Side-chain changes in a minibinder against a putative pre-16S rRNA nuclease

The surface this binder covers on its target, a bacterial putative pre-16S rRNA nuclease, is built from helices, a short stretch of strand and neighbouring loops. It mixes hydrophobic side chains with polar and charged ones. The binder is a helical protein of 76 residues. All structures and binding outcomes here are computed, and none comes from an experiment.

Target sequence: MINRLYPILTHVGFLRDYLYISQSHLTSDRISMRSLGIDLGEKRIGISISDPTGLIAQPLSTLQRRLGKRFPMSALISIIEKYEVEDIILGLPLALSGKDTPWTLTVREFAVTLEDRFKLPVHLVDERFTSSRAERIISTLGITKKNRRDKKLVDKISAVLILQSWLDSQQT

Starting binder, the initial running best: ETAMESIKRHFAKLVAEFERHKAETAGTKDQLIKRIVAKMDQYARQFAATDDPEEKIDIAIYFYFLLEKLKARRAQ

Backbone model:
Amino acid sequence: MINRLYPILTHVGFLRDYLYISQSHLTSDRISMRSLGIDLGEKRIGISISDPTGLIAQPLSTLQRRLGKRFPMSALISIIEKYEVEDIILGLPLALSGKDTPWTLTVREFAVTLEDRFKLPVHLVDERFTSSRAERIISTLGITKKNRRDKKLVDKISAVLILQSWLDSQQT
Amino acid sequence: ETAMESIKRHFAKLVAEFERHKAETAGTKDQLIKRIVAKMDQYARQFAATDDPEEKIDIAIYFYFLLEKLKARRAQ
Repeated sequence: MINRLYPILTHVGFLRDYLYISQSHLTSDRISMRSLGIDLGEKRIGISISDPTGLIAQPLSTLQRRLGKRFPMSALISIIEKYEVEDIILGLPLALSGKDTPWTLTVREFAVTLEDRFKLPVHLVDERFTSSRAERIISTLGITKKNRRDKKLVDKISAVLILQSWLDSQQT
Repeated sequence: ETAMESIKRHFAKLVAEFERHKAETAGTKDQLIKRIVAKMDQYARQFAATDDPEEKIDIAIYFYFLLEKLKARRAQ
């Protein structure tokens, strides 16, 4: 069946992606799921998405938010629908002591909003060391001082780190 | 050195590290390692093929995380 469809459906690897997903789904204890990673900042929201096999977090976008405005729920709705997201992984910006800050409390409230709006599980991931890891990755990639200060890039990498930490914890 | 030249040079270092790990896994029956290696080969080709600086940066990020995953899997 799949072989008969391969020449008809193949364009830029669509059928290869389909066959890969199907085999992972059939040969793994894990159901293939798309997980959404969120790094919630005051001005910018970093977004990451898992690959279809749940192996690797991929950068997706950075959303802008004006201070005092609602979070960009329409953009999140579009992403969740497009990728058929089944759970959300949200970074939890604890103080280095491990205690909540006022921003931590805002993020916890946002988690409740996401659960209520989308009826999806929301998992909180400790992000206390994400910035230092993001800076090390930026250095490893050879990004210059100007690019190192590109806040969109740091947010994108941070969203990937948050999601990857969750994905790694699921693949014991 | 331009920003893009720096990224290309550092990416080449990541590719060299990947090729060492890939060689050490030749003949493996570990399906996860095979999938990671195949994806990394694809991204290395895509990095070379694209002229879009933002796409190169995204590919370099993917490649970095795949390399970390490969190293962690091999340590198991």

With tyrosine in place of the binder's Ser6, the running best is predicted to remain the better binder. Serine, in the first helix, hydrogen bonds to the backbone of the target's Gly142, whereas tyrosine only rests against that residue. Losing this bond is a likely cause, though contacts elsewhere also change. Ser6 stays.

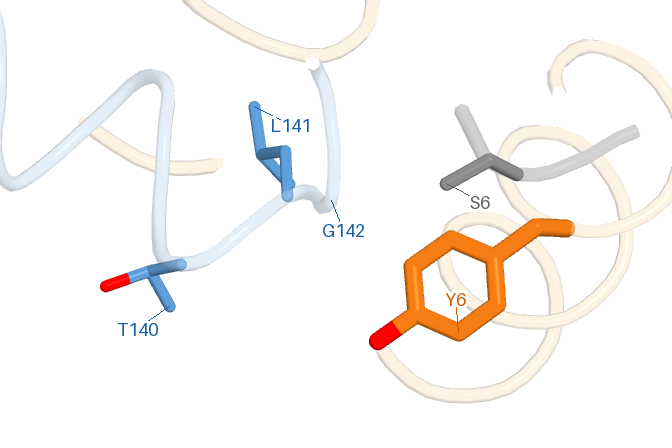
Tyrosine (orange) in place of Ser6 (gray), with the target's Thr140, Leu141 and Gly142 in blue. The close-ups each come from a single predicted structure, whose polar contacts are dashed; some don't hold up in repeat predictions, and the text doesn't count them.

The next mutant has tryptophan in place of Tyr62, and modelled binding drops. In the binder's third helix, tyrosine lies against the target's strand residue Gln58. Tryptophan keeps that contact and adds the target's Ile56, so the contacts alone do not explain the drop. Its larger, rigid ring may fit less comfortably. The change is set aside.

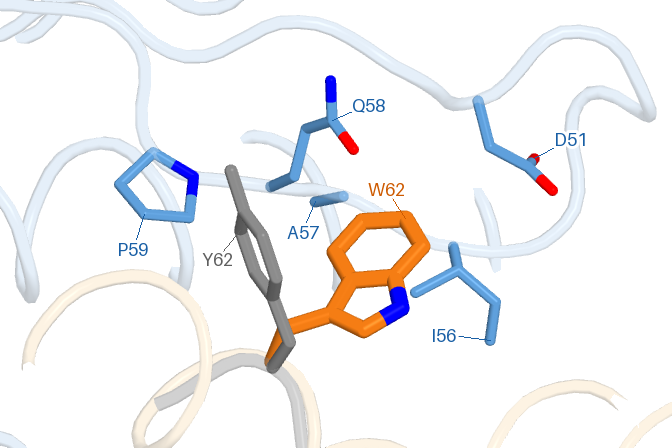
Tryptophan in place of Tyr62, near the target's Ile56, Gln58 and Pro59.

For lysine in place of Ile61, predicted affinity is far lower than that of the running best. This third-helix isoleucine nestles against the target's Pro59 and Ile157. With lysine, the binder cannot be placed reliably on the target, plausibly because burying a charge among nonpolar groups is costly. Ile61 is retained.

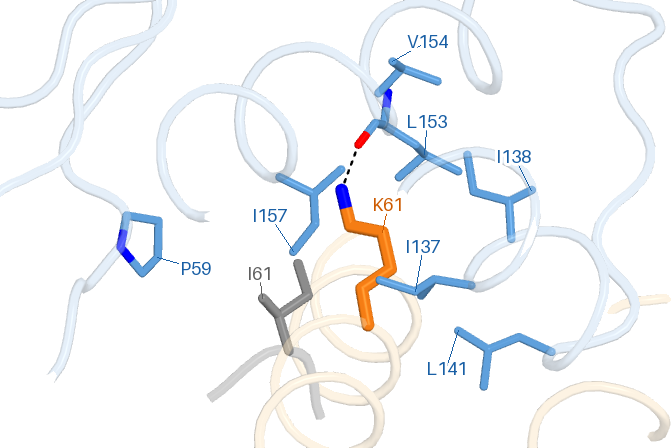
Lysine in place of Ile61, among target residues including Pro59, Ile137, Leu141 and Ile157.

In the mutant with glycine in place of Ala60, the computed interaction is greatly strengthened. Alanine, in the third helix, presses on the target's Leu141, which glycine only grazes. Meanwhile the binder's Ile57 gains the target's Ile143, and the binder's Phe65 gains the target's Ile56 and Gln164. Removing a methyl group may let the helix settle closer. This mutant becomes the running best.

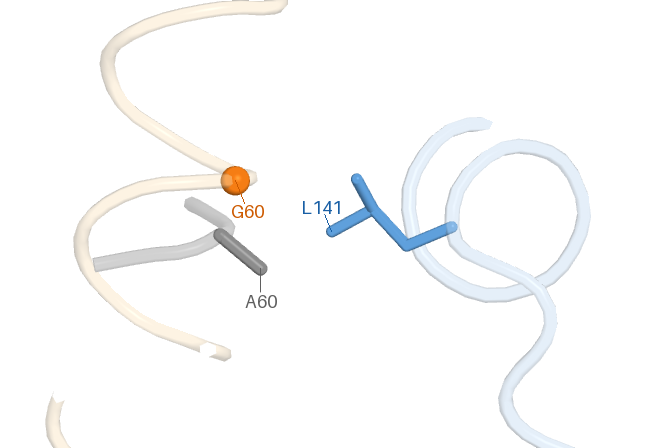
Glycine in place of Ala60, beside the target's Leu141.

Tryptophan in place of His10 seems to diminish predicted affinity sharply. From the first helix, histidine touches the target's Thr140, Leu141 and Gly142, but tryptophan keeps only Leu141. The binder shifts, and its Tyr64, Phe65 and Lys69 also lose contacts, suggesting that the bigger ring does not fit. His10 stays.

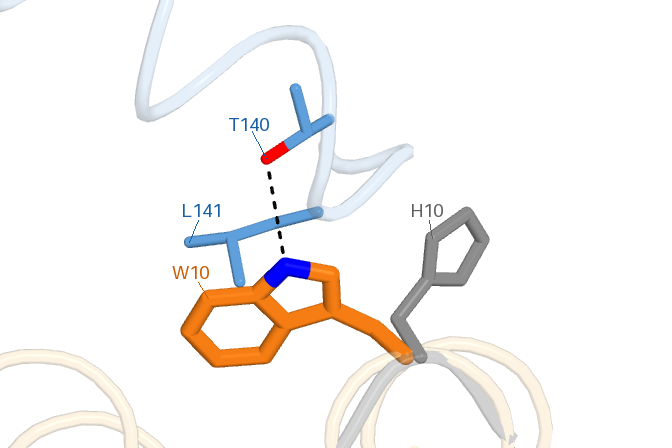
Tryptophan in place of His10 near the target's Thr140 and Leu141, with the old binder laid onto the new pose.

If histidine goes in place of Arg73, the mutant is expected to roughly match the running best. Neither side chain makes a lasting contact with the target from this spot late in the third helix, which fits the outcome. The change is not carried forward.

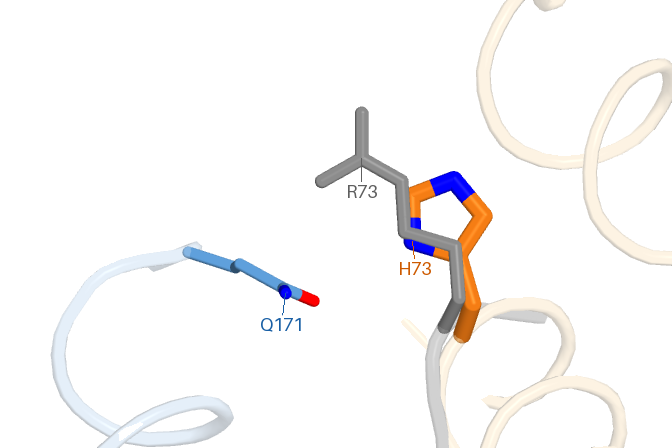
Histidine in place of Arg73, with the target's Gln171.

With glutamine in place of Glu68, modelled binding holds steady. This third-helix glutamate only brushes the target's Arg133, and glutamine finds no regular partner, so the charge appears to contribute little. The binder's Phe65 loses the target's Ile56 without evident cost. The running best is unchanged.

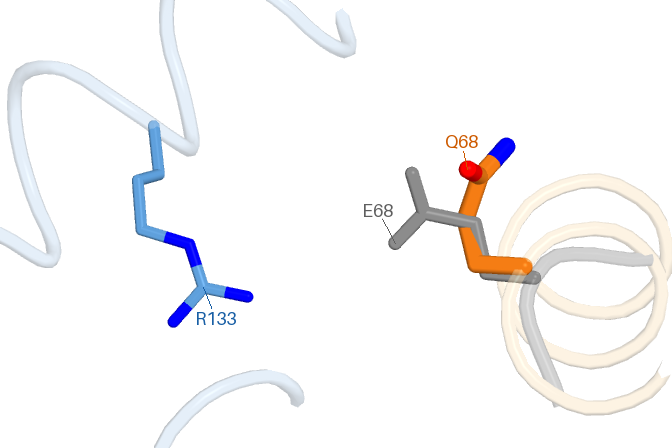
Glutamine in place of Glu68, with the target's Arg133.

Lysine in place of Gly60 gives much lower computed affinity than the running best. Where glycine hardly meets the target's Leu141, lysine lies against it and hydrogen bonds to its backbone. The binder moves and forms new polar contacts elsewhere, but its Ser6, Ile7 and His10 let go of the target's Gly142, Ile143 and Thr140, respectively. The new bonds apparently cannot make up for a disturbed fit. Gly60 remains.

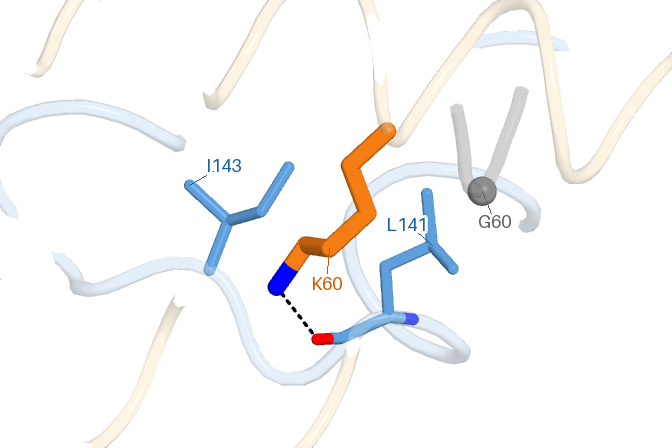
Lysine in place of Gly60, beside the target's Leu141 and Ile143.

In the mutant with histidine in place of Ala3, the predicted interaction is preserved. In the running best, this alanine near the binder's N-terminus has no consistent contact, while histidine reaches the target's Ile143 and Thr144. The binder's Arg73 also gains a hydrogen bond to the backbone of the target's Thr172. These additions may be too peripheral to matter, and Ala3 is kept.

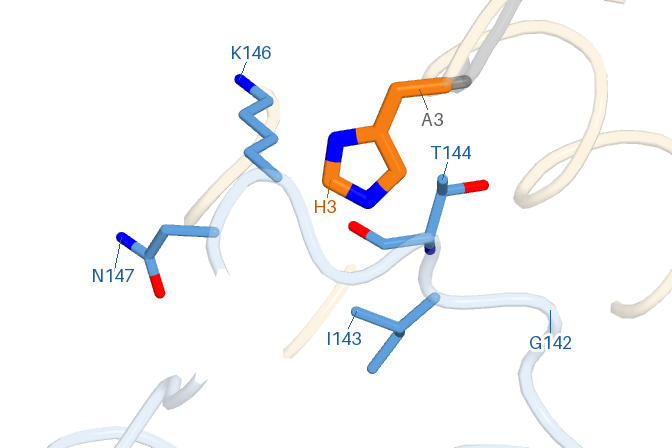
Histidine in place of Ala3, near target residues including Ile143 and Thr144.

Phenylalanine in place of Gln76 seems to leave predicted affinity intact. Neither residue engages the target steadily from the binder's C-terminal tail, so the hydrophobic ring presumably has nothing to bury itself against. The change is not adopted.

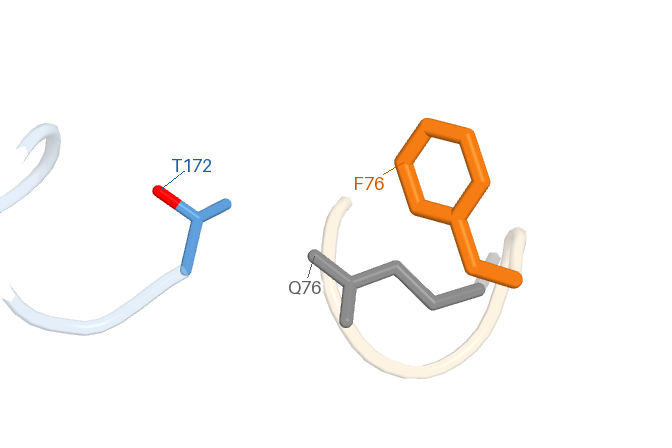
Phenylalanine in place of Gln76, with the target's Thr172.

If proline goes in place of Leu14, the running best is predicted to be by far the better binder. Leucine lightly touches the target's Thr140 and Leu141, and proline still skims Leu141. However, the binder's Ser6, Ile7 and His10 all lose contacts. Proline lacks the backbone amide hydrogen that helices rely on, so it probably distorts the first helix, which carries these residues. Leu14 stays.

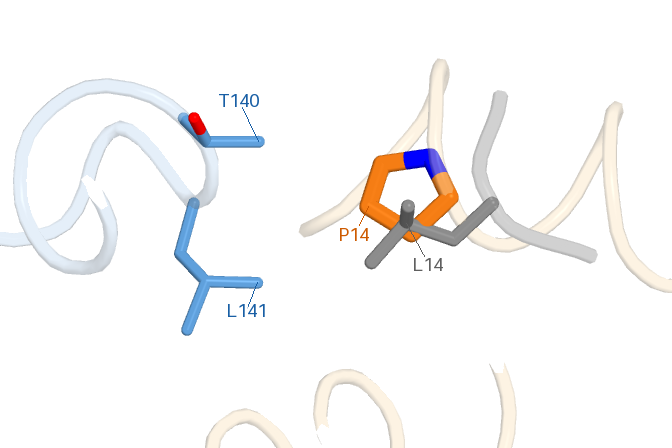
Proline in place of Leu14, near the target's Thr140 and Leu141.

With threonine in place of Ser6, modelled binding drops. Threonine still has a hydroxyl, yet it merely touches the target's Gly142, without serine's hydrogen bond to the backbone. The binder's Ile57 also loses the target's Ile143. Tyrosine gives up the same bond, which supports the inference that it matters. Serine is kept again.

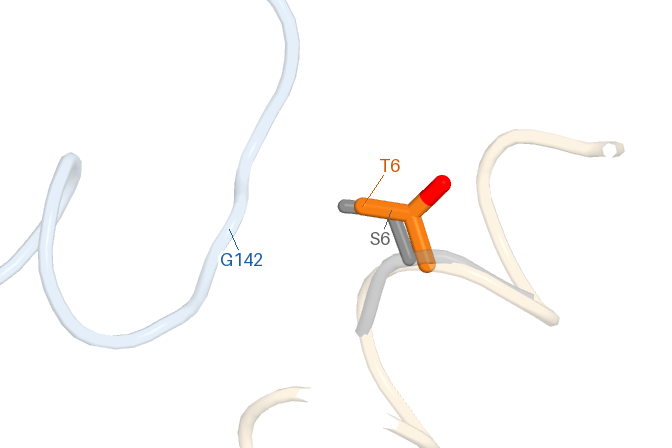
Threonine in place of Ser6, beside the target's Gly142.

For serine in place of Asp58, expected affinity is far below that of the running best. This third-helix aspartate forms a salt bridge with the target's Lys156, while the short, neutral serine scarcely reaches the target's Leu153. The binder shifts, and its Tyr62 leaves the target's Ile56 and Gln58. The charge pair probably helps hold the helix in position. Asp58 is retained.

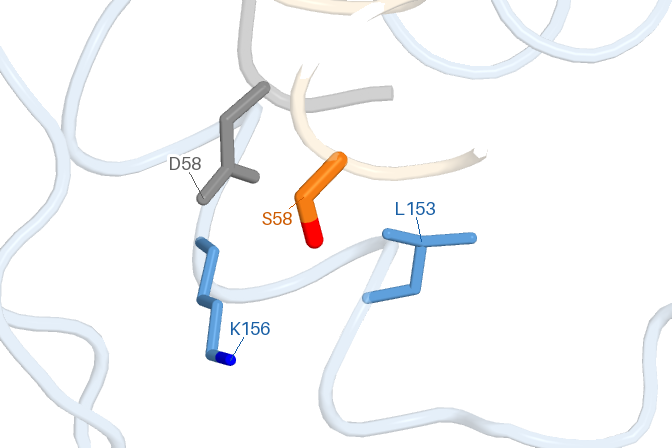
Serine in place of Asp58, with the target's Leu153 and Lys156.

In the mutant with methionine in place of Tyr62, the computed interaction is strengthened. In the running best, tyrosine covers the target's Ile56, Gln58 and Pro59, and methionine covers the same residues. A slimmer, flexible chain may follow this surface better, which would also fit the tryptophan result. The binder's Arg35 gains a hydrogen bond to the target's Thr53, and the binder's Asp58 meets the target's Pro59, although Ile7 and Phe65 of the binder lose contacts. Met62 joins Gly60 in the running best.

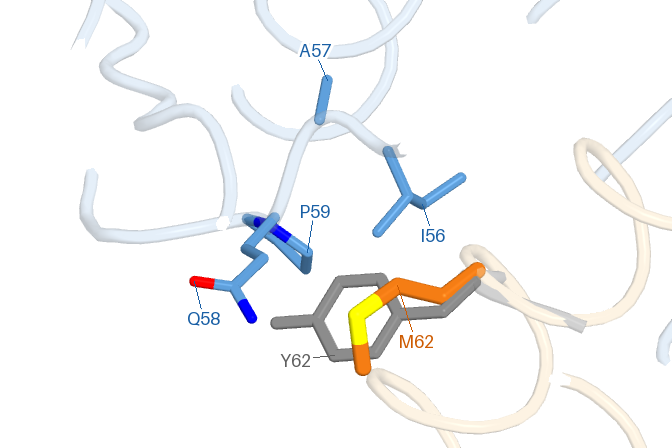
Methionine in place of Tyr62, against the target's Ile56, Ala57, Gln58 and Pro59.

Valine in place of Phe65 seems to enhance predicted affinity. From the third helix, phenylalanine reaches the target's Ile137, Val160, Leu161 and Gln164. Valine keeps only Gln164 of these and adds the target's Ile56, while Lys39 in the binder's second helix gains the target's Leu55. The contacts do not clearly explain the improvement, but a compact side chain may ease the approach to that loop. Val65 is carried forward.

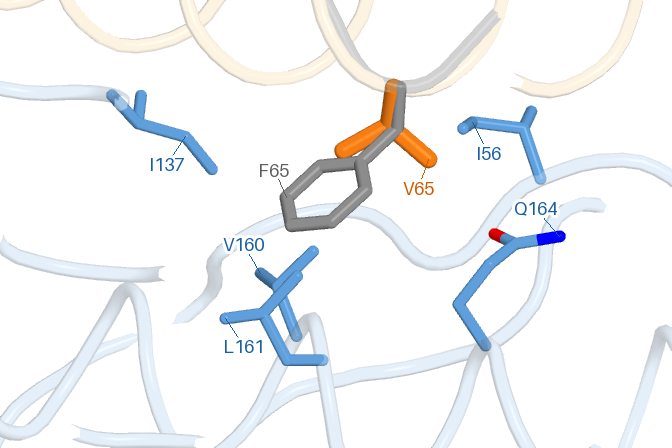
Valine in place of Phe65 among the target's Ile56, Ile137, Val160, Leu161 and Gln164, with the old binder laid onto the new pose.

With leucine in place of Ile7, the mutant is predicted to bind about as well as the running best. This first-helix isoleucine now only skirts the target's Leu141 and Ile143, whereas leucine sits against Leu141. The two similarly sized hydrophobic residues appear interchangeable here, and Ile7 stays.

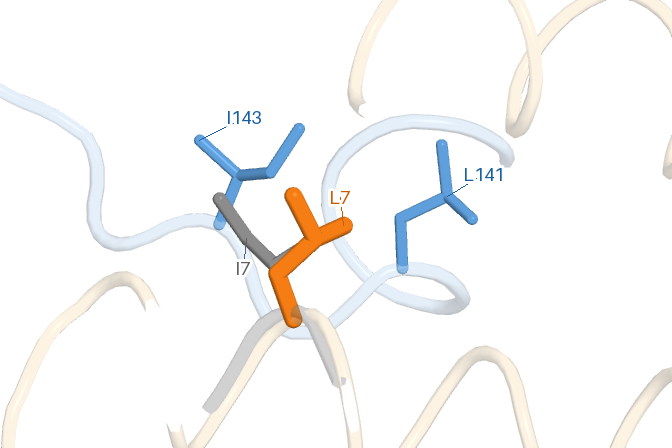
Leucine in place of Ile7, near the target's Leu141 and Ile143.

The best design overall carries glycine in place of Ala60, methionine in place of Tyr62 and valine in place of Phe65. It is predicted to bind far better than the starting design, and its interface is modelled with confidence.

Final binder: ETAMESIKRHFAKLVAEFERHKAETAGTKDQLIKRIVAKMDQYARQFAATDDPEEKIDIGIMFYVLLEKLKARRAQ

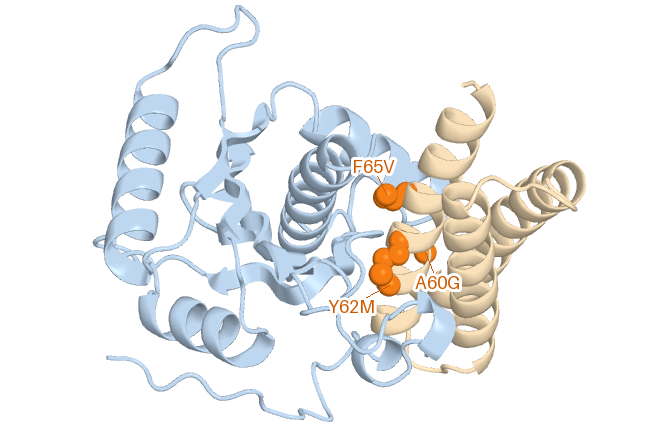
The final complex, with the target pale blue, the binder pale orange and the side chains that differ from the start as orange spheres.

Against this target, the predictions favor an interface carried mainly by the binder's third helix. They call for a hydrophobic residue at position 61 against the target's Ile157, and an acidic one at 58 paired with the target's Lys156. Nearby they prefer modest size: glycine at binder position 60, a flexible nonpolar chain at 62 and a compact one at 65. In the first helix, they favor serine at 6, bonded to the backbone of the target's Gly142, and histidine at 10.

The changes tried at binder positions 3, 7, 68, 73 and 76 make little predicted difference. The predictions argue against bulkier residues at 6, 10, 60 and 62, a buried positive charge at 61, loss of the negative charge at 58, and proline at 14 within the first helix.